# Fitting a nanobody to a DUF3168 domain-containing protein

Small side chains give a binder little to hold. That was the problem at this site on a DUF3168 domain-containing protein, where helices and loops presented alanines, serines and glycines among a few larger hydrophobic residues and glutamates. A binder had to cover the nonpolar patches while satisfying the polar groups between them. All structures and binding outcomes here were computed, not measured.

The target sequence: MDEVFWALLSGSSAVQSLVGERIFWGIAPQSAGLPYLVLNIISATDNPHMQGAGGFFQYRVQVDSYGADRSAARTLSRAVRGEINGTRAGEIRLILFDAEREIFESGADGRPFRISQDYIVTWRPDHG

The starting nanobody: EVQLVESGGGLVQAGGSLRLSCVASGITLSNRKTAWYRQPPGNERDWVATIDDDGTTYADSVKGRFTVSRDNAKNTLYLQMNSLEPEDTATYYCWDQPAAIWGQGTLVTVSS

The two are predicted to dock like this:
């Protein structure tokens, strides 16, 4: 799931025009230039059927858009949502935007502006 | 069944050139978003280049040296790699976004 999710963003011209190769799982390098994306799997739920393993996985994936100012972070967050919301790709059956939070850590640590988005990813490895 | 098969990798000296091929079966590559990625030894997979109906895009590290193209009659995606550097050493993968499928990869080794 994570490789496919990353490939949807990294292969997007809209996202690439803003962040280039700056799409990171877990944590961005300290030297990373702005803007950039950080991806995290917050939860995963296996949901098997009572009559067999024909169930599906649901992932909550957090996509953090970091910008030098609020407008840059918002532009990036909108590009991400425009690319992946409602998207289907192979075993990713559907990606749906769930929630968004603005996180301002201005001040002492010099942290960039961050907009966090949660996406629910329905994953089914075989639809047979 | 959808399959992507990469070929054309090998050992090449720095400054050299290689052309990678990705032959698709089970899908028709025309009008699809398809891409090249690479995985350096001991590192994560990195995006290299994308081709779709709107054109081509490249990672900054390969701009001006690599060219992605597609031959629809042969159902084949190409990556022309020029001015190769040791940092280009990686397993190169073909990617089809609509099917979300990878090829098996082809190893490129660039010696100094």
């Amino acid at each position: 799931m994570d490789e496919v999710f990353w490939a949807l963003l990294s292969g997007s011209s809209a996202v690439q025009s803003l962040v280039g190769e700056r799409i990171f799982w877990g944590i961005a390098p300290q030297s990373a230039g702005l803007p950039y994306l950080v991806l995290n799997i917050i939860s995963a739920t296996d949901n098997p059927h009572m009559q067999g393993a024909g169930g599906f996985f649901q992932y909550r994936v957090q996509v953090d858009s970091y910008g030098a100012d609020r407008s840059a972070a918002r532009t990036l967050s909108r590009a991400v949502r425009g690319e992946i919301n409602g998207t289907r790709a192979g075993e990713i059956r559907l990606i749906l935007f769930d929630a968004e939070r603005e996180i301002f850590e201005s001040g002492a640590d010099g942290r960039p502006f961050r907009i966090s988005q949660d996406y629910i990813v329905t994953w089914r490895p075989d639809h047979g | 069944e959808v399959q992507l098969v990469e070929s054309g990798g090998g050992l090449v000296q720095a400054g050299g050139s290689l052309r990678l091929s990705c032959v698709a079966s089970g899908i028709t590559l025309s009008n699809r978003k398809t891409a090249w990625y690479r995985q350096p030894p001991g590192n994560e997979r990195d995006w290299v280049a994308t081709i779709d109906d709107d054109g081509t895009t490249y990672a900054d590290s390969v701009k001006g040296r690599f060219t992605v193209s597609r031959d629809n009659a042969k159902n084949t995606l190409y990556l022309q790699m020029n001015s190769l550097e040791p940092e280009d050493t990686a397993t190169y993968y073909c990617w089809d976004q609509p099917a979300a499928i990878w090829g098996q990869g082809t190893l490129v080794t660039v010696s100094s």

Residues are numbered sequentially along each chain, without an antibody numbering scheme. At the start, the binder's framework residues Y37 and W47 lay against target W6, A7, S10 and Q16, while its CDR3 loop covered V4, L8 and A89. Each step altered the baseline, the best design up to that point.

## CDR2 and CDR3 around target G11

Step 1 combined T50I/Q97R/A100P. Binder T50 had grazed target G11, Q97 had rested on L8, and A100 on V4 and A89. My read of the prediction was a large loss in affinity. No reliable pose emerged. Isoleucine removed a hydroxyl and proline constrained the backbone, but no single change could be blamed.

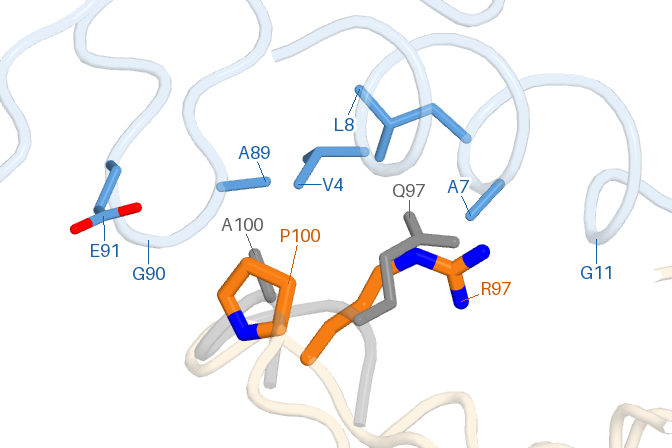
Q97R and A100P overlaid on the earlier pose near target V4, L8 and A89, with old side chains gray, new ones orange and target residues blue. These views use one predicted model apiece and draw its polar contacts as dashes; the text goes by what most predictions agree on, which may be fewer bonds.

Step 2 made T50V/T57I, replacing CDR2 threonines that brushed target G11 and lay against S13, respectively. Predicted binding trailed the baseline badly, and the variant could not be placed with confidence. Valine is nearly threonine's shape, so lost polarity at 50, or added bulk at 57, may have mattered.

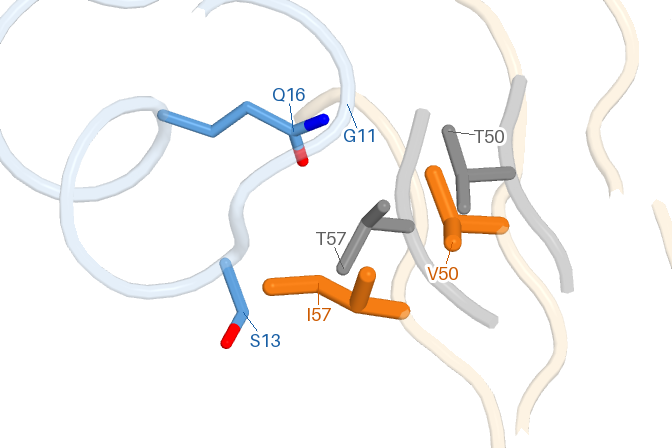
T50V and T57I beside target G11, S13 and Q16.

Step 3 tried T50L/A99V, where the old residues had only skimmed target G11 and G90. The computed outcome was a steep loss of binding, with no dependable pose, so the starting design remained the baseline. Glycine lets a partner approach its backbone closely, and larger nonpolar groups may have obstructed that approach.

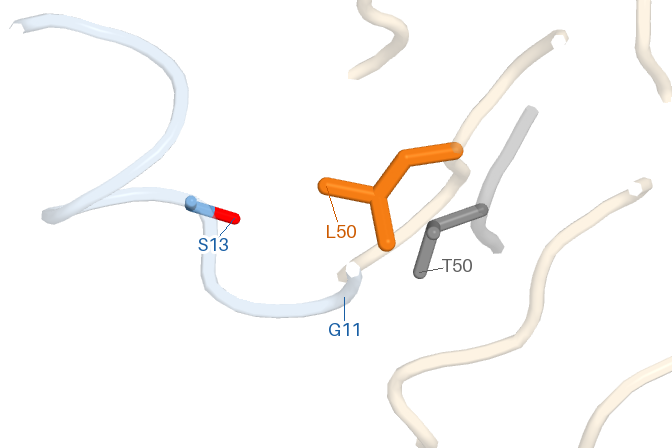
T50L near target G11 and S13.

## The edges at target E21 and G90

Step 4 introduced A59L/P98K. Binder A59 had scarcely reached target E21, and P98 had formed a backbone-to-backbone hydrogen bond with G90. In the model, the pair left the binder better at binding, and it became the baseline. L59 now packed against E21, perhaps using the glutamate's methylene groups, while K98 kept the backbone bond, which needs no particular side chain. Either change could have supplied the gain. In this design, binder T50 also hydrogen-bonded to the G11 backbone.

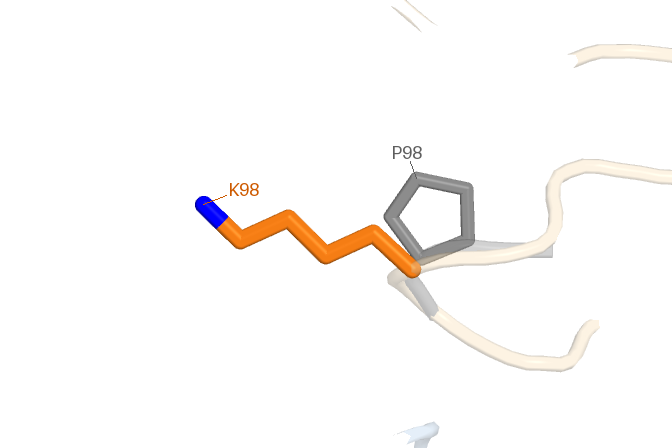
P98K, with no target residue close enough to be drawn.

Step 5 made L59Y/A99G/A100G. Binder L59 had lain against target E21, A99 had grazed G90, and A100 had covered V4 and A89. Against the target, this form was predicted to perform far worse than the baseline, and its placement was uncertain. Consecutive glycines could have loosened CDR3 while removing packing surface, though the bulky tyrosine was also a suspect.

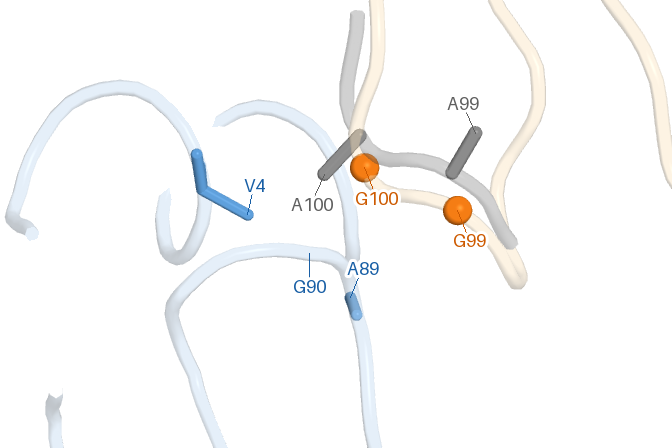
A99G and A100G near target V4, A89 and G90.

Step 6 combined K33R/T50L/L59I. Binder K33 had formed a salt bridge with target E83, T50 had bonded to G11, and L59 had contacted E21. According to the prediction, the variant bound much more weakly. No trustworthy pose was found. Arginine and isoleucine kept the general character of their positions, but leucine at 50 could not make threonine's side-chain hydrogen bond, a plausible cause.

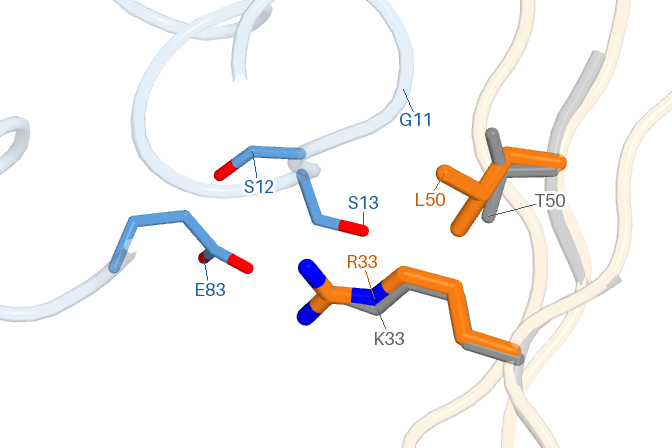
K33R and T50L overlaid on the earlier pose near target G11, S12 and E83.

Step 7 shortened the side chains resting on target E21 and L8 with L59V/Q97N. My read of the model was no real difference in affinity, and the baseline stayed. V59 still packed against E21, whereas N97 only brushed A7, L8 and A89. Glutamine's contact with L8 had apparently contributed little, unless the changes offset each other.

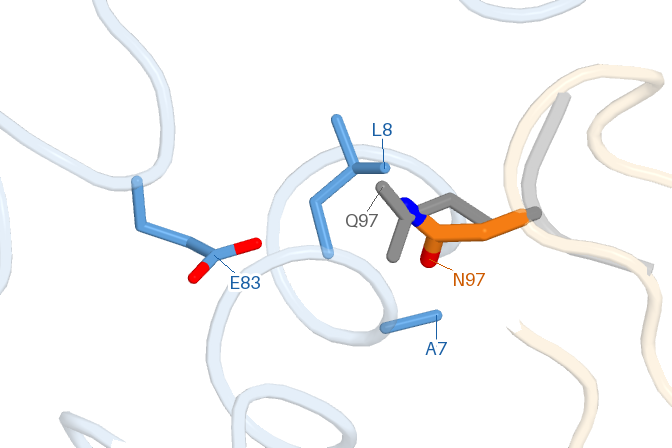
Q97N beside target A7, L8 and E83.

## Target E83, S13 and the first helix

Step 8 made T56P/T57S/Q97R. Binder T56 had no lasting target contact, T57 had lain against S13, and Q97 against L8. Predicted binding surpassed the baseline, and all three changes were carried forward. P56 remained off the target and S57 only skimmed S13. R97 still packed on L8, but added a salt bridge with E83 and a hydrogen bond to that residue's backbone.

Arginine suits such a spot because its hydrocarbon stem can cover a leucine while its charged tip reaches an acid. It was the likeliest contributor, although it was not tested alone. Its presence in step 1 suggested that the accompanying changes had caused that loss.

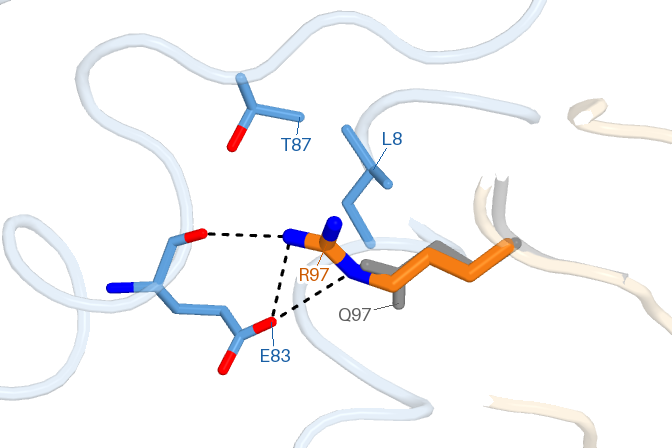
Q97R with target L8, E83 and T87.

Step 9 tried T50D/S57D/L59T at the binder positions that bonded to target G11, grazed S13 and packed on E21. The modelled outcome was a severe loss of binding, without a credible pose. Aspartate is polar but normally cannot donate a hydrogen bond as threonine does, and extra negative charge may have been unwelcome near an acidic surface.

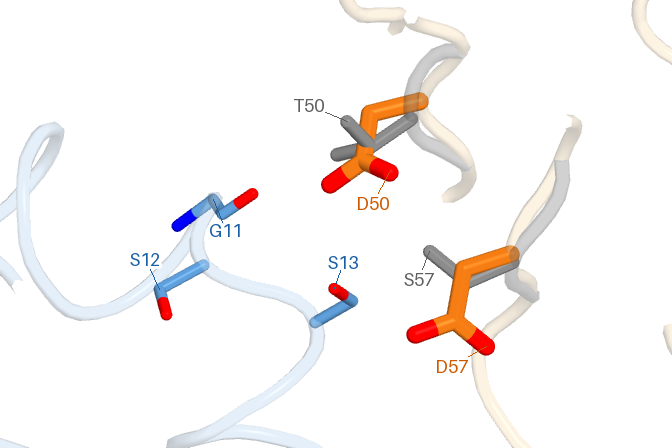
T50D and S57D overlaid on the earlier pose near target G11, S12 and S13.

Step 10 paired L59N/R97K. Binder L59 had contacted target E21, while R97 had spanned L8 and E83. In the model, these changes left the binder far poorer at binding, with no settled position on the target. Lysine kept the charge but lacked arginine's broad array of hydrogen-bond donors. Placing a polar amide at 59 could also have been responsible.

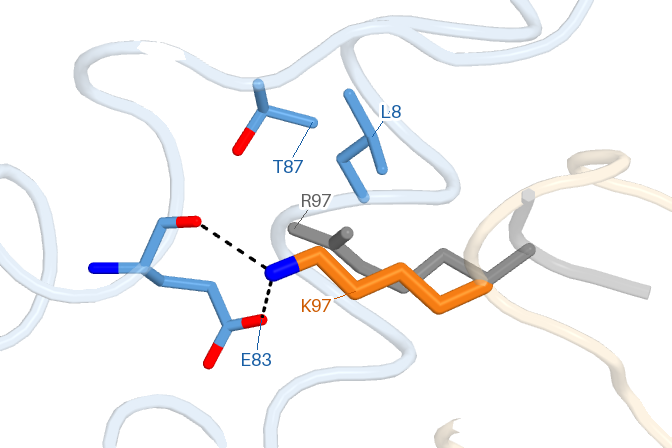
R97K near target L8, E83 and T87.

Step 11 made S57K/A100H. Binder S57 had brushed target S13, and A100 had sat against V4 and A89. This form was predicted to perform worse than the baseline and was set aside. K57 packed on S13, while H100 contacted V4 and E3 and hydrogen-bonded to the latter. However, the A89 contact disappeared, as did binder R45's salt bridge with E3 and binder W102's packing on A7. The larger histidine probably gained its contacts at its neighbors' expense.

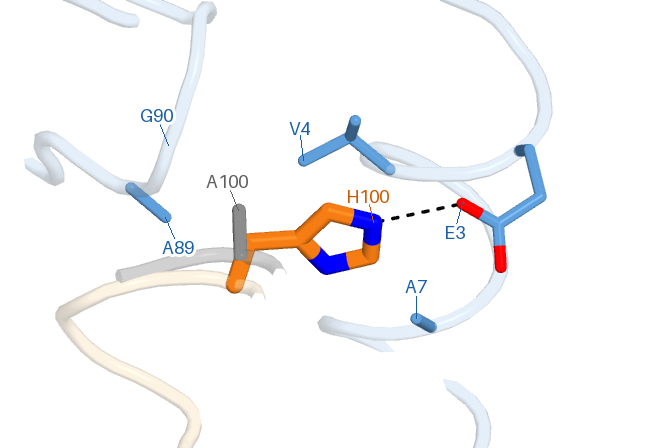
A100H among target E3, V4, A7, A89 and G90.

Step 12 combined D52R/S57V/R97Y. Binder D52 had no persistent contact, S57 had grazed target S13, and R97 had engaged L8 and E83. The prediction had the variant binding far less well, and left its pose unresolved. Tyrosine could not maintain the salt bridge, although the charge reversal at 52 and the valine at 57 clouded the interpretation.

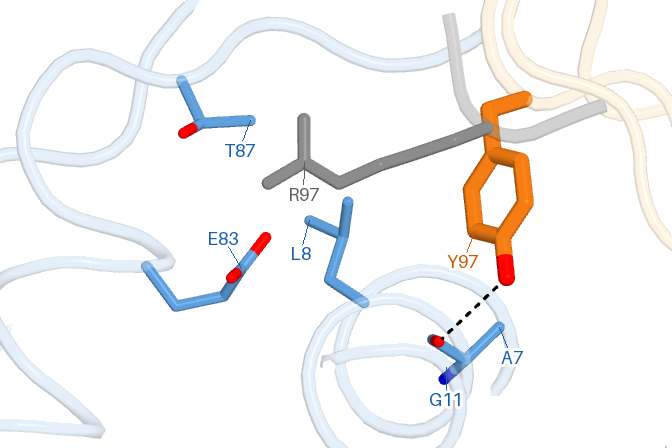
R97Y near target L8, E83 and T87.

## CDR1, CDR3 and the surface from L8 to G90

Step 13 made K33E/R97Q, changing the binder residues that formed salt bridges with target E83, with R97 also covering L8. My read of the computed result was a sharp drop in affinity. No reliable complex emerged. Glutamine at 97 had been workable earlier, so the likelier problem was leaving E83 without a positive partner while setting another acid beside it.

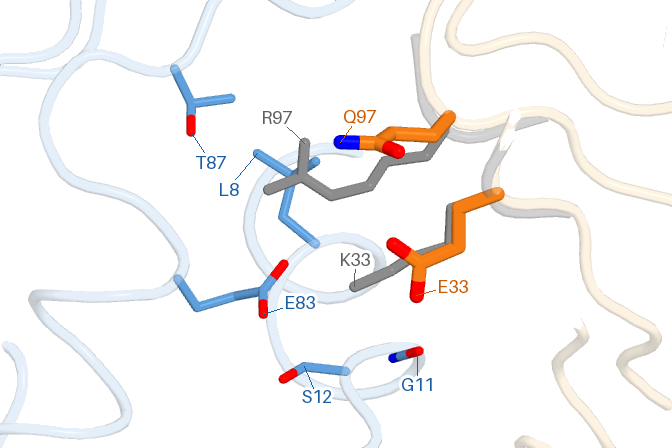
K33E and R97Q overlaid on the earlier pose near target L8, S12 and E83.

Step 14 tried T50I/S57Q. Binder T50 had hydrogen-bonded to the target's G11 backbone, and S57 had lightly touched S13. Modelled binding fell far behind the baseline, and the pose was again uncertain. Since even lysine at 57 had allowed a defined complex, suspicion fell mainly on the loss of threonine's hydroxyl.

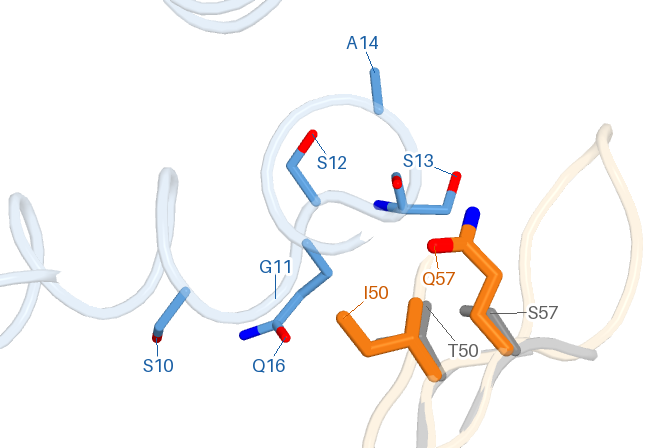
T50I and S57Q overlaid on the earlier pose near target G11, S13 and Q16.

Step 15 introduced R97L/K98D. Binder R97 had contacted target L8 and E83, and K98 had bonded to G90 through its backbone. The predicted outcome was a heavy loss of binding, with no convincing placement. Leucine might have covered L8 but offered E83 nothing, and together the changes made CDR3 more negative opposite an acidic site.

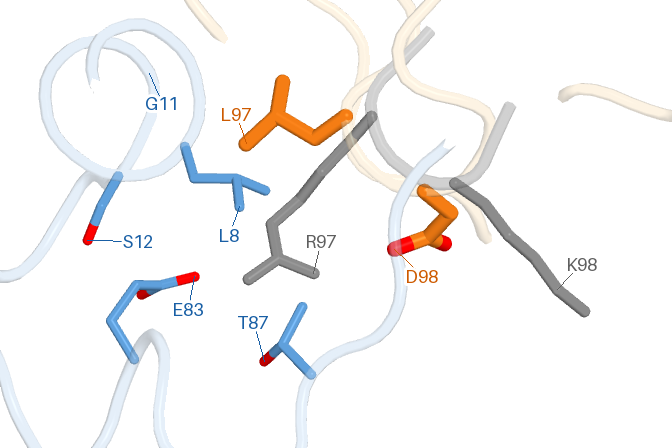
R97L and K98D near target L8, E83 and T87.

Step 16 combined S57L/W95L/R97W. Binder S57 had skimmed target S13, W95 had lain on A7, and R97 had bridged L8 and E83. In the model, the binder became much worse at binding and could not be positioned reliably. Leucine at 95 probably covered the helix less well than a broad ring, while tryptophan at 97 gave up the charge pairing.

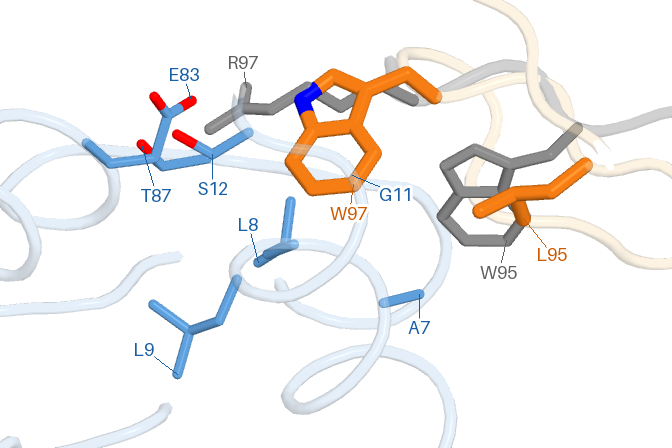
W95L and R97W near target A7, L8 and E83.

Step 17 made K33Q/T34M/L59M. Binder K33 had formed a salt bridge with target E83, T34 had no steady contact, and L59 had packed on E21. This form was predicted to perform better than the baseline and replaced it. Q33 only brushed G11, S12 and E83, M34 stayed off the target, and M59 barely reached E21. These lighter contacts did not explain the gain. Binder R97 still paired with E83 and now also hydrogen-bonded to T87, so the lysine may have become dispensable.

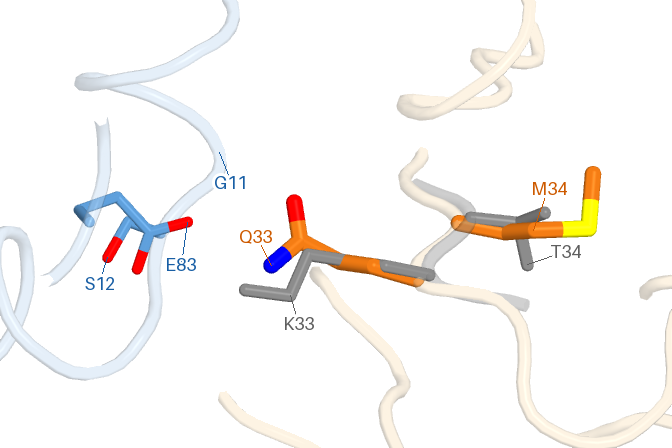
K33Q and T34M near target G11, S12 and E83.

Step 18 paired R97Y/A99P. Binder R97 had engaged target L8, E83 and T87, and A99 had grazed G90. According to the prediction, the variant bound far more weakly, with no dependable pose, and it was discarded. With glutamine at 33, removing arginine left E83 without a salt-bridge partner. Proline may also have distorted the loop.

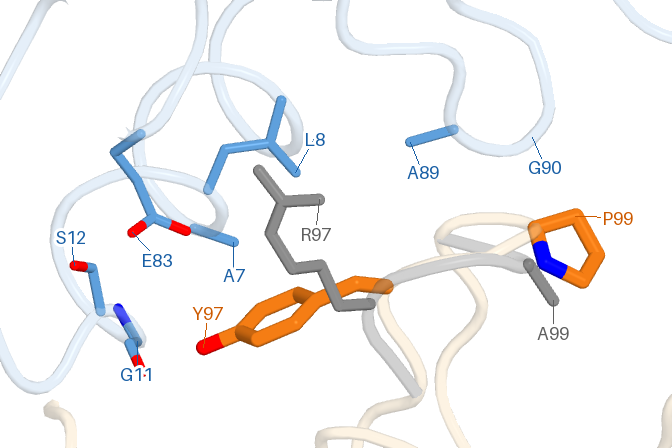
R97Y and A99P overlaid on the earlier pose near target L8, E83 and G90.

## The whole interface

The best design came from step 17 and carried K33Q/T34M/T56P/T57S/A59M/Q97R/P98K relative to the start. Its predicted binding was far better than the starting nanobody's, although the modelled interface was only moderately confident.

Its sequence: EVQLVESGGGLVQAGGSLRLSCVASGITLSNRQMAWYRQPPGNERDWVATIDDDGPSYMDSVKGRFTVSRDNAKNTLYLQMNSLEPEDTATYYCWDRKAAIWGQGTLVTVSS

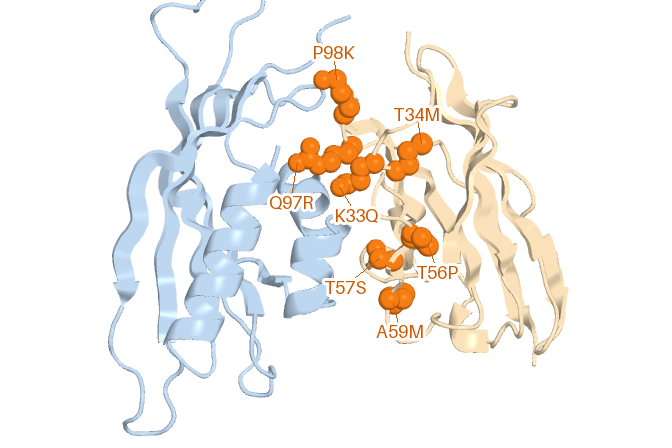
The whole final complex, with the target pale blue, the binder pale orange and side chains that differ from the start as orange spheres.

## What this target wants from a binder

The predictions favored aromatic cover for the target's first helix and the adjoining surface. Binder Y37 packed on W6 and hydrogen-bonded to S10 and the A7 and G11 backbones. W47 covered S10 and Q16, W95 covered V4 and A7, and W102 covered E3 and A7. Of these, only W95 was ever changed, so their importance was inferred mainly from the structure.

The preferred polar contacts were closely fitted. Binder R97 combined packing on L8 with bonds to E83 and T87, and R45 paired with E3. T50 offered a small hydroxyl-bearing side chain to the G11 backbone, and D52 hydrogen-bonded to S13. In CDR3, the models favored keeping the backbone bond from 98 to G90 and a compact alanine at 100 against V4 and A89. Position 59 was more permissive, accommodating leucine, valine or methionine.

The predictions argued against nonpolar or acidic replacements for T50, giving up R97, adding acids near target E83, and putting bulk, glycine or proline at 99 and 100. Because every step combined changes, these were recurring patterns or chemical inferences, and none was an isolated effect.